The target is a bacterial DUF5615 domain-containing protein.

Target sequence: MKFVVDAHLPRRLCGILSSHGHEAVHTLDLPAGNATSDEVINRISLDDLRVVISKDTDFFFSHTLHGRPWKLLLVKTGNMSTRDLCALLERNLPAIEAALESYTLVEIDRLAVKPVA

Starting nanobody, numbered sequentially along the chain: EVQLVESGGGLVQPGGSLTLSCAASGSISRILLMAWYRQAPGKKRELVAEILIRGRTNYMDSVKGRFTISRDNAKNSVYLQMNSLRAEDTAVYYCAALVIGRSGLASTHWGQGTLVTVSS

This is the structural model for those sequences.
């Protein structure tokens, strides 16, 4: 699969995704870096068919109302260390991949991967 | 290793036109996004225009209708046609490319810049 990882999530997550055979773009590695707007992230998602990974519920509303981004993995874990967050996402990758095959909006919290839409 | 080379800058009168070109070379799997940024003296670098791999474009408001970005994916090249130039368009223009490497990870590469001066 192909992913765009929002700036509030760790860059290490991209390395984990890459090690499992996925493409990954971190928002901080885009030309505008930390100044990258949600609109740019949504355009990259739609143009290259990339799942956005973010904690920001604005992506949830934009997807619901306007179909942007193409697909969303919404991270609803609260504050975790980078190590714990990456471990959680890595052990749940099979479930995340399976859900994103059929659903465009998927949530993950500390307990479960939840397809929403 | 990736290199971006800009060309086409120069001195032009207000109302005039220039075409900027940028070619990317090196170890490139594909380029997701190519863009032109500019930086005037004493100002922050700002996005002028961008074009995604499938041709979707975005422009800053002040250049809409005057500037056109295009790309040639076979040549890994991006172009900026600048028409109806104004004094406020005077800046160093930088090419940027978001390159996907062999690992599936992305990085941004920048050219060295080309000077555009709009003056009577």
């Amino acid at each position: 699969m192909k992913f765009v990882v929002d700036a509030h999530l760790p860059r290490r997550l991209c390395g984990i995704l890459s090690s499992h055979g996925h493409e990954a773009v971190h928002t901080l590695d885009l030309p505008a870096g930390n100044a990258t707007s949600d609109e740019v992230i949504n355009r990259i998602s739609l143009d290259d068919l990339r799942v956005v990974i973010s904690k920001d519920t604005d992506f949830f509303f934009s997807h619901t109302l306007h179909g942007r981004p193409w697909k969303l993995l919404l991270v609803k874990t609260g504050n975790m260390s980078t190590r714990d967050l990456c471990a959680l996402l890595e052990r749940n990758l099979p479930a995340i991949e399976a859900a994103l095959e059929s659903y465009t909006l998927v949530e993950i919290d500390r307990l479960a991967v939840k397809p929403v839409a | 290793e990736v290199q971006l080379v800009e060309s086409g800058g120069g001195l032009v009168q207000p109302g005039g036109s220039l075409t900027l070109s940028c070619a990317a070379s090196g170890s490139i799997s594909r380029i997701l996004l190519m863009a032109w940024y500019r930086q005037a003296p004493g100002k922050k670098r700002e996005l002028v225009a961008e074009i995604l791999i499938r041709g979707r474009t975005n422009y800053m408001d002040s250049v809409k209708g005057r500037f056109t970005i295009s790309r040639d994916n076979a040549k890994n090249s991006v172009y900026l046609q600048m028409n109806s130039l104004r004094a406020e368009d005077t800046a160093v223009y930088y090419c940027a490319a978001l390159v996907i490497g062999r690992s599936g990870l992305a990085s941004t590469h920048w050219g060295q810049g080309t000077l555009v001066t709009v003056s009577s």

All structures and outcomes here are computational predictions, untested by experiment.

## Candidate 1: R30K and T108I

Combining R30K in the binder's CDR1 with T108I in CDR3 is predicted to be very harmful. Binder R30 forms salt bridges with target E23 and D48, whereas lysine keeps only the bridge to E23. Isoleucine still rests against target P31 but lacks the hydroxyl with which threonine hydrogen-bonds to the backbone of target D29. Either loss could contribute.

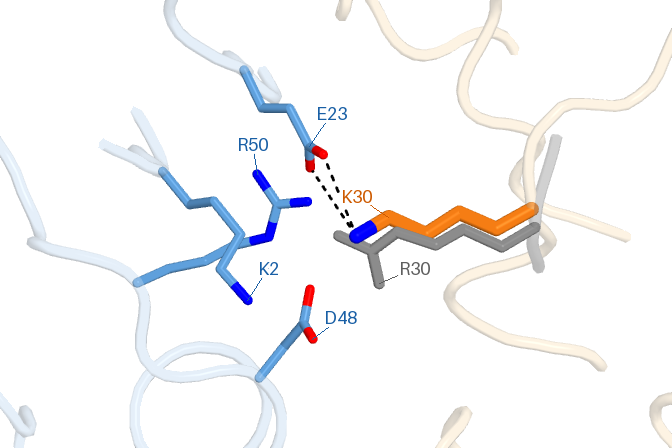
R30K beside target K2, E23, D48 and R50, with the old side chain gray, the new one orange and target residues blue. Only one of the repeated predictions is pictured each time, with dashes for its possible hydrogen bonds; the text goes by what most predictions agree on, which may be fewer bonds.

## Candidate 2: L52I and L98R

With L52I in CDR2 and L98R in CDR3, the design ranks far worse than its parent, the starting nanobody. Binder L52 originally lies against target R43 and D47, and binder L98 against target V25 and L30. The variant cannot be placed reliably, so its contacts are unknown. A charge facing the latter, hydrophobic pair is a plausible cause, but neither substitution is tested alone.

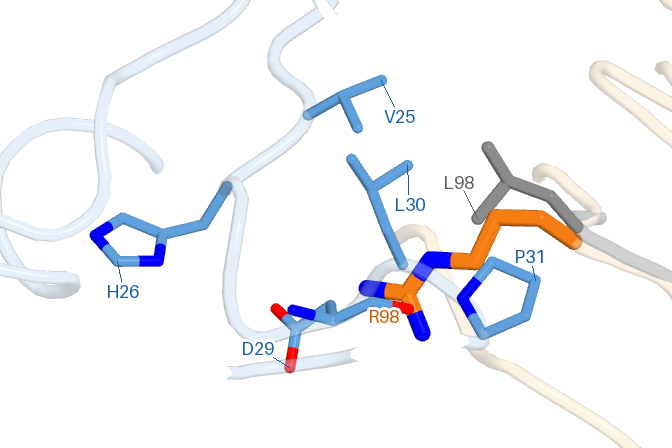
L98R, overlaid on the parent's pose, near target V25, H26, D29, L30 and P31.

## Candidate 3: S107G

The modelled interaction gets weaker with S107G in CDR3. Serine and glycine both only graze target D29, so the contacts do not explain the result. Glycine may make the loop more flexible.

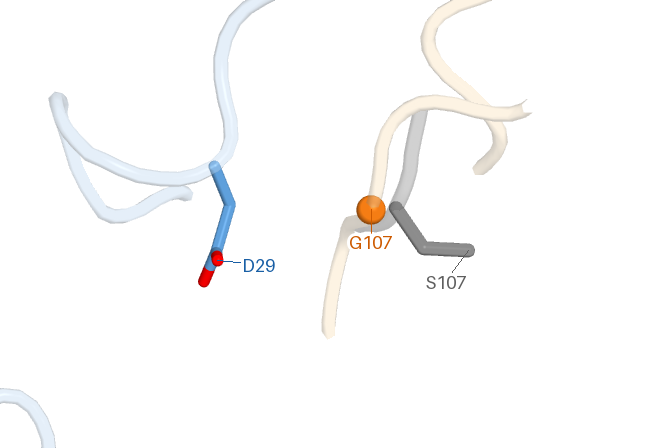
S107G next to target D29.

## Candidate 4: R30K and L105V

Pairing R30K with L105V in CDR3 is predicted to be severely damaging. This time lysine retains the salt bridges to target E23 and D48. The shorter valine scarcely reaches target C14 and S18, against which leucine packs, and binder S103 loses its backbone hydrogen bond to S18. These changes suggest a cost from valine, although lysine may share the blame.

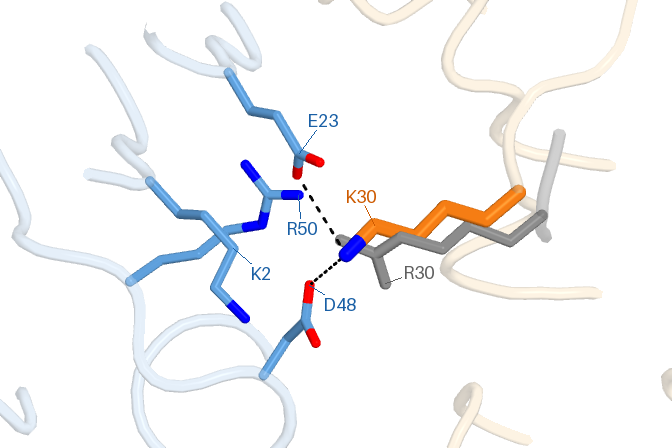
R30K among target K2, E23, D48 and R50.

## Candidate 5: S103Q

S103Q in CDR3 is predicted to be harmless, but brings no gain and is not kept. Both residues hydrogen-bond to target S18 through their backbone, which probably explains why the side chain matters little.

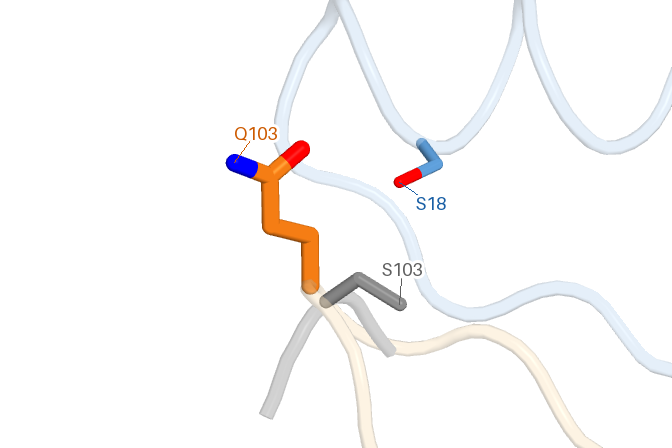
S103Q beside target S18.

## Candidate 6: L52K

On its own, L52K ranks far worse than the parent. Leucine packs against target R43 and D47, while the lysine variant has no dependable binding geometry. A positive charge close to R43 may be unfavorable, but there are no reliable contacts to confirm this.

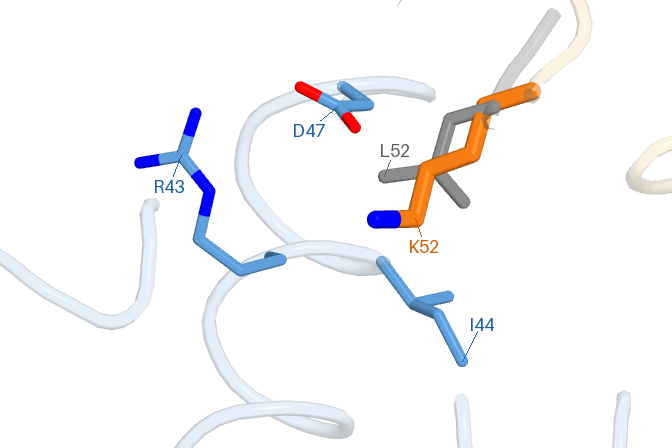
L52K near target R43, I44 and D47.

## Candidate 7: L52E and S103Q

Together, L52E and S103Q make the modelled interaction much weaker. Glutamate gains a salt bridge to target R43 but also sits near the negative target D47, and binder N58 stops packing against R43. Binder Q103 keeps the backbone bond to target S18 and is tolerated alone, so L52E is the likely cause. With opposite target charges side by side, this site seems to suit neither charge.

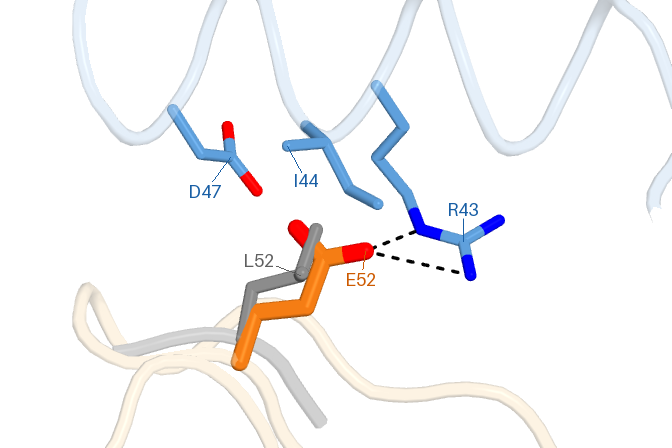
L52E facing target R43, I44 and D47.

## Candidate 8: R30S

R30S is predicted to be highly damaging. The small, neutral serine makes no lasting contact with the target, and the salt bridges to target E23 and D48 disappear. Arginine's reach to these acids apparently outweighs any repulsion from nearby target K2 and R50.

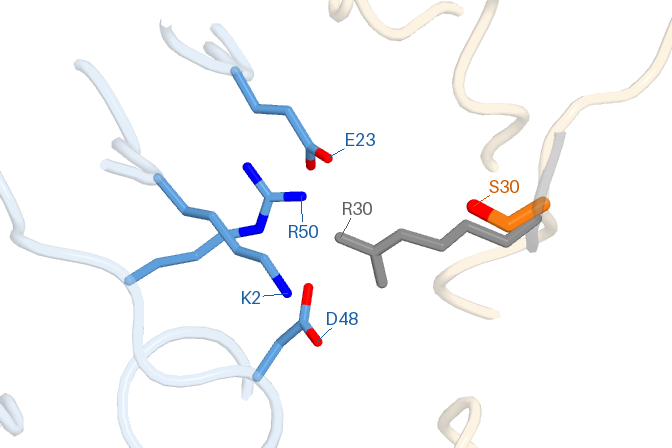
R30S with target K2, E23, D48 and R50.

## Candidate 9: L52F and I53L

The CDR2 substitutions L52F and I53L rank better, and this candidate becomes the parent. Phenylalanine keeps the contact with target R43 and trades D47 for V40 and I44, nonpolar helix residues that suit an aromatic ring. Binder position 53 exchanges a backbone hydrogen bond to target D47 for packing against it, and binder L33 now meets target P31. Broader hydrophobic contact may explain the gain, though the two substitutions cannot be credited separately.

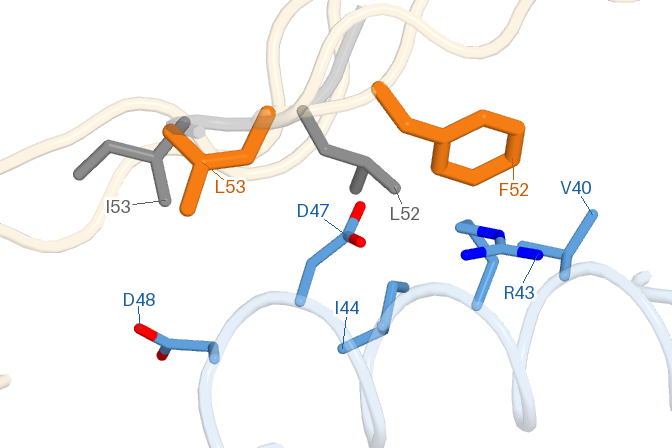
L52F and I53L alongside target V40, R43, I44, D47 and D48.

## Candidate 10: R56G and T108P

Adding R56G in CDR2 and T108P to the new parent greatly weakens the modelled interaction. Glycine gives up the packing against target R43. Proline, which has neither a hydroxyl nor a backbone NH, touches target D29 without hydrogen-bonding to it and loses contact with target P31. Binder Y37, F52 and L53 also lose some packing, suggesting that the disturbance spreads across the interface.

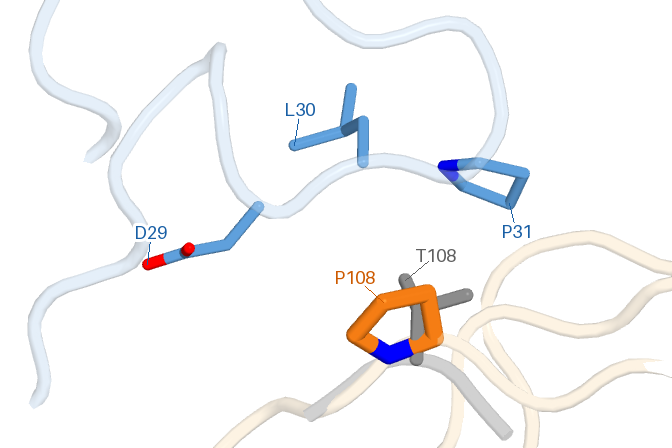
T108P beside target D29, L30 and P31.

## Candidate 11: R30P

R30P ranks worse than the parent. Proline has no persistent target contact in place of arginine's salt bridges to target E23 and D48, and binder L53 no longer packs against target D47. As with serine, the missing charge pairs probably matter.

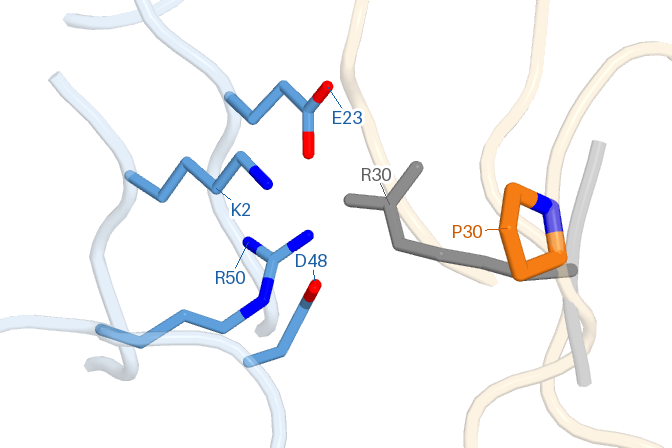
R30P near target K2, E23, D48 and R50.

## Candidate 12: L33F

In CDR1, L33F is predicted to be very harmful. Both side chains lie against target P31, but binder F52 loses its contact with target I44. The larger ring may crowd the interface and shift CDR2.

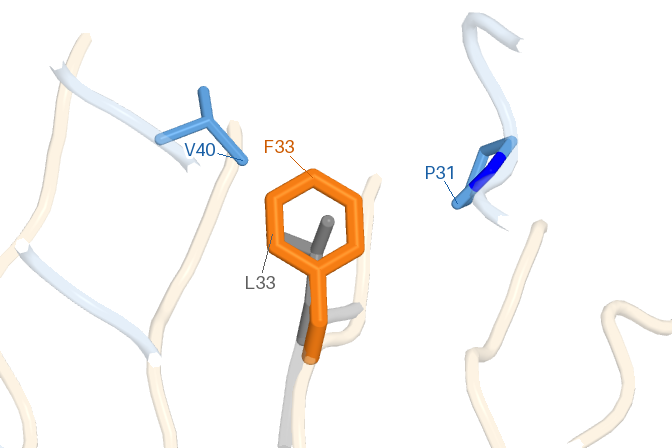
L33F with target P31 and V40.

## Candidate 13: S29K

The modelled interaction gets stronger with S29K in CDR1. Serine has no stable partner on the target, whereas the longer, positive lysine forms a salt bridge with target E23, which binder R30 also engages. This added attraction probably accounts for the gain. S29K joins L52F and I53L in the parent.

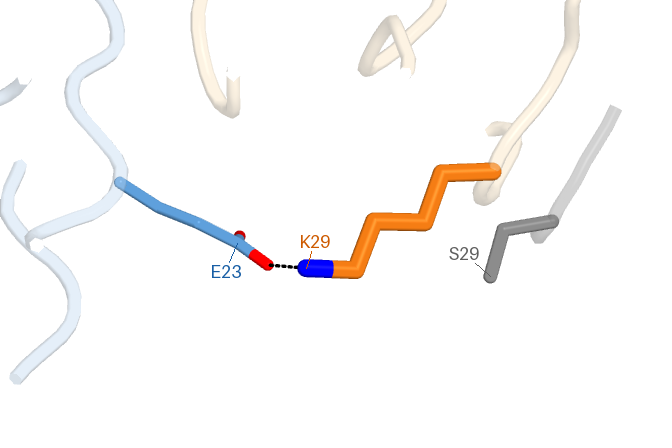
S29K beside target E23.

## Candidate 14: I100Y and G104E

The CDR3 pair I100Y and G104E ranks far worse. Tyrosine packs against and hydrogen-bonds to target E23, which isoleucine only brushes. Glutamate keeps glycine's backbone bond with target A24 but brings a negative charge near E23 and presses against target S18, whose hydrogen bond with binder S103 is lost. Repulsion and crowding may outweigh the added contacts, though either substitution could be responsible.

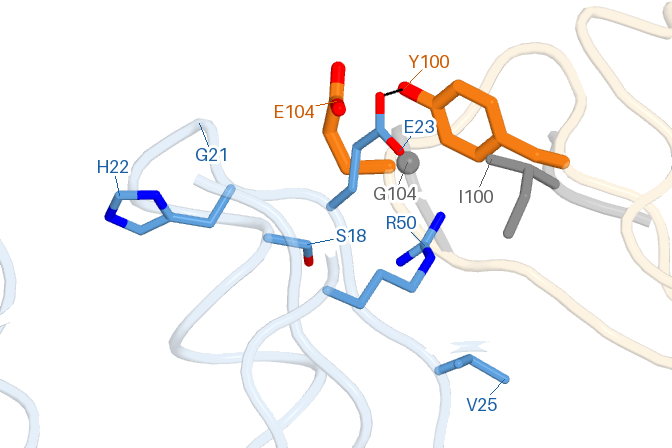
G104E and I100Y among target S18, G21, H22, E23, V25 and R50.

## Candidate 15: L53Y and T108D

L53Y with T108D is predicted to be severely damaging. In the parent, binder L53 rests on target D47 and D48, while binder T108 hydrogen-bonds to target D29 and touches P31. The variant's position on the target is too uncertain to assign contacts. Aspartate might repel D29, or tyrosine might be too bulky.

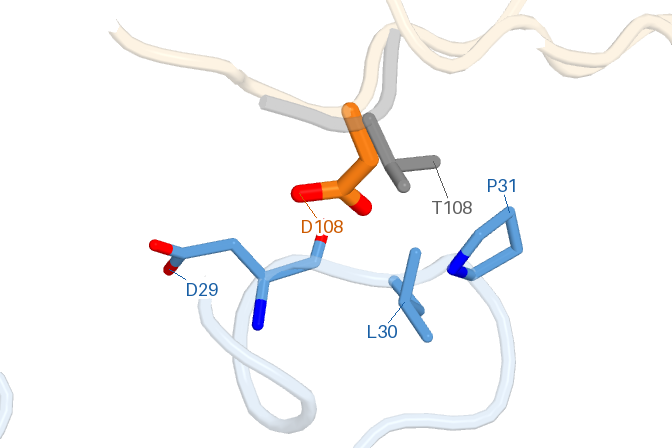
T108D near target D29, L30 and P31.

## Candidate 16: R56I

R56I leaves the ranking about the same and is not carried forward. Isoleucine preserves the packing against target R43 while removing a positive charge beside it. That apparent repulsion therefore seems to cost the parent little.

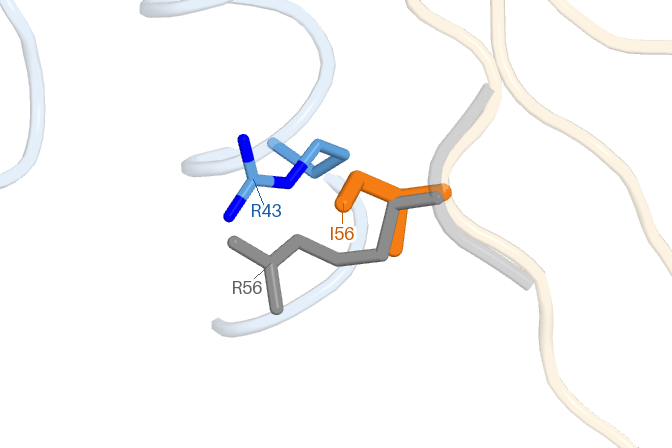
R56I next to target R43.

## Candidate 17: R30Y and F52N

With R30Y and F52N, the modelled interaction gets far weaker. Tyrosine hydrogen-bonds to target E23 and R50 but cannot form arginine's salt bridges. Asparagine hydrogen-bonds to target D47 and abandons the packing against V40, R43 and I44, while binder L33 and L53 lose their packing too. The new polar contacts, including a salt bridge from binder R56 to target D47, apparently fail to compensate.

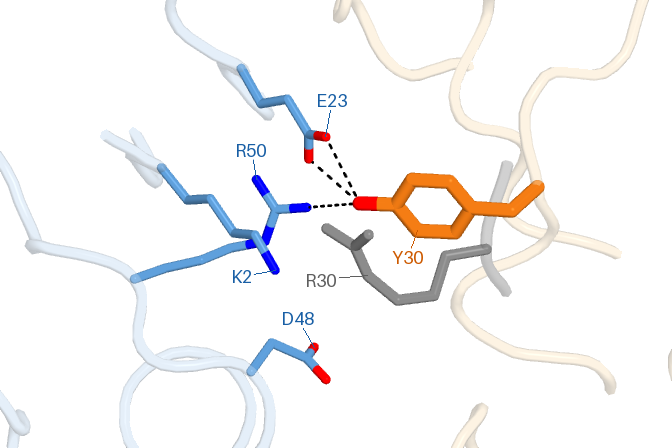
R30Y among target K2, E23, D48 and R50.

## Candidate 18: S103D

S103D is predicted to be tolerated, ranking level with the parent, which is retained. The backbone hydrogen bond to target S18 persists, as it does with glutamine, again suggesting that the main chain does the work here.

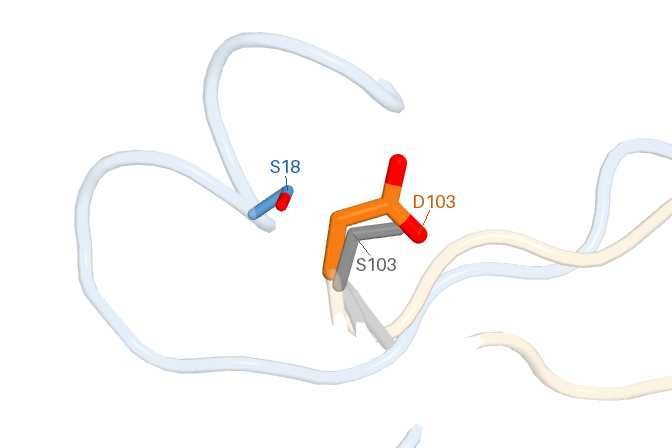
S103D beside target S18.

## Candidate 19: T108L

T108L is predicted to be harmful. Leucine still contacts target P31, but the side-chain and main-chain hydrogen bonds to the backbone of target D29 are gone, and binder W110 no longer packs against P31. Extra hydrophobic bulk seems a poor exchange for threonine's small size and hydroxyl.

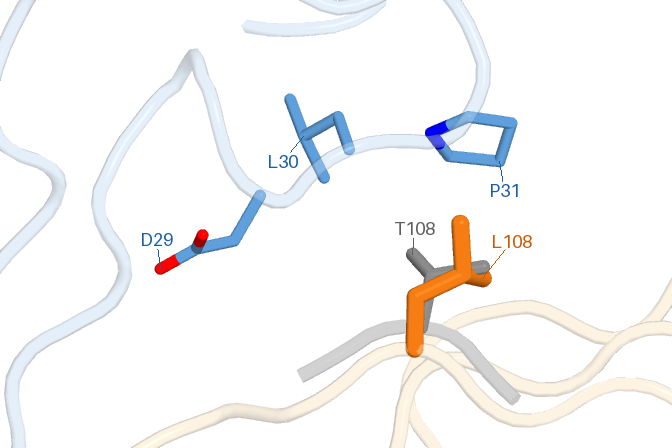
T108L with target D29, L30 and P31.

## The final design and the target's preferences

The best design is candidate 13, which carries S29K, L52F and I53L. It ranks far better than the starting nanobody, and its interface is predicted with confidence.

Final sequence: EVQLVESGGGLVQPGGSLTLSCAASGSIKRILLMAWYRQAPGKKRELVAEIFLRGRTNYMDSVKGRFTISRDNAKNSVYLQMNSLRAEDTAVYYCAALVIGRSGLASTHWGQGTLVTVSS

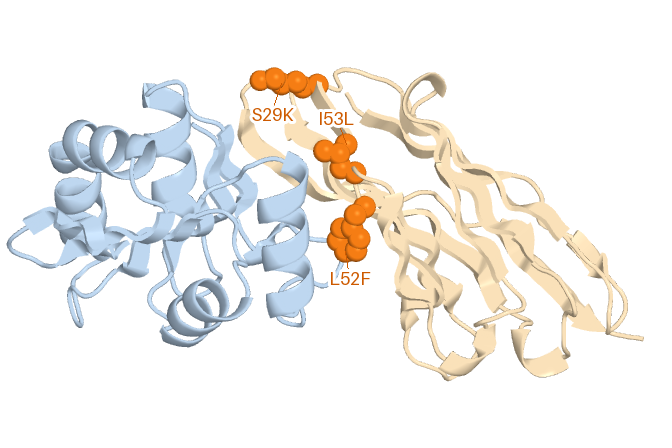
The final complex, with the target pale blue, the binder pale orange and the side chains changed by S29K, L52F and I53L as orange spheres.

In CDR1, the predictions favor long, positive side chains: arginine at binder position 30 to bridge target E23 and D48, and lysine at 29 to pair with E23 as well. In CDR2, they favor phenylalanine at 52 against target V40, R43 and I44, together with leucine at 53 against target D47 and D48.

Around target P31, they favor keeping binder L33, Y37, W110 and T108, whose hydroxyl also bonds to the backbone of target D29. Binder L98 and L105 supply packing, while binder G104 and A106 pair with the backbone of target A24. Positions 98, 104 and 105 are changed only alongside other substitutions, so their individual needs are less certain. Binder positions 56 and 103 tolerate the single substitutions tried.

The predictions argue against replacing binder R30 or T108, placing a charged or small polar residue at 52, enlarging 33 to phenylalanine, or putting glycine at 107. New salt bridges and hydrogen bonds appear to help only when they leave the existing packing and hydrogen bonding intact.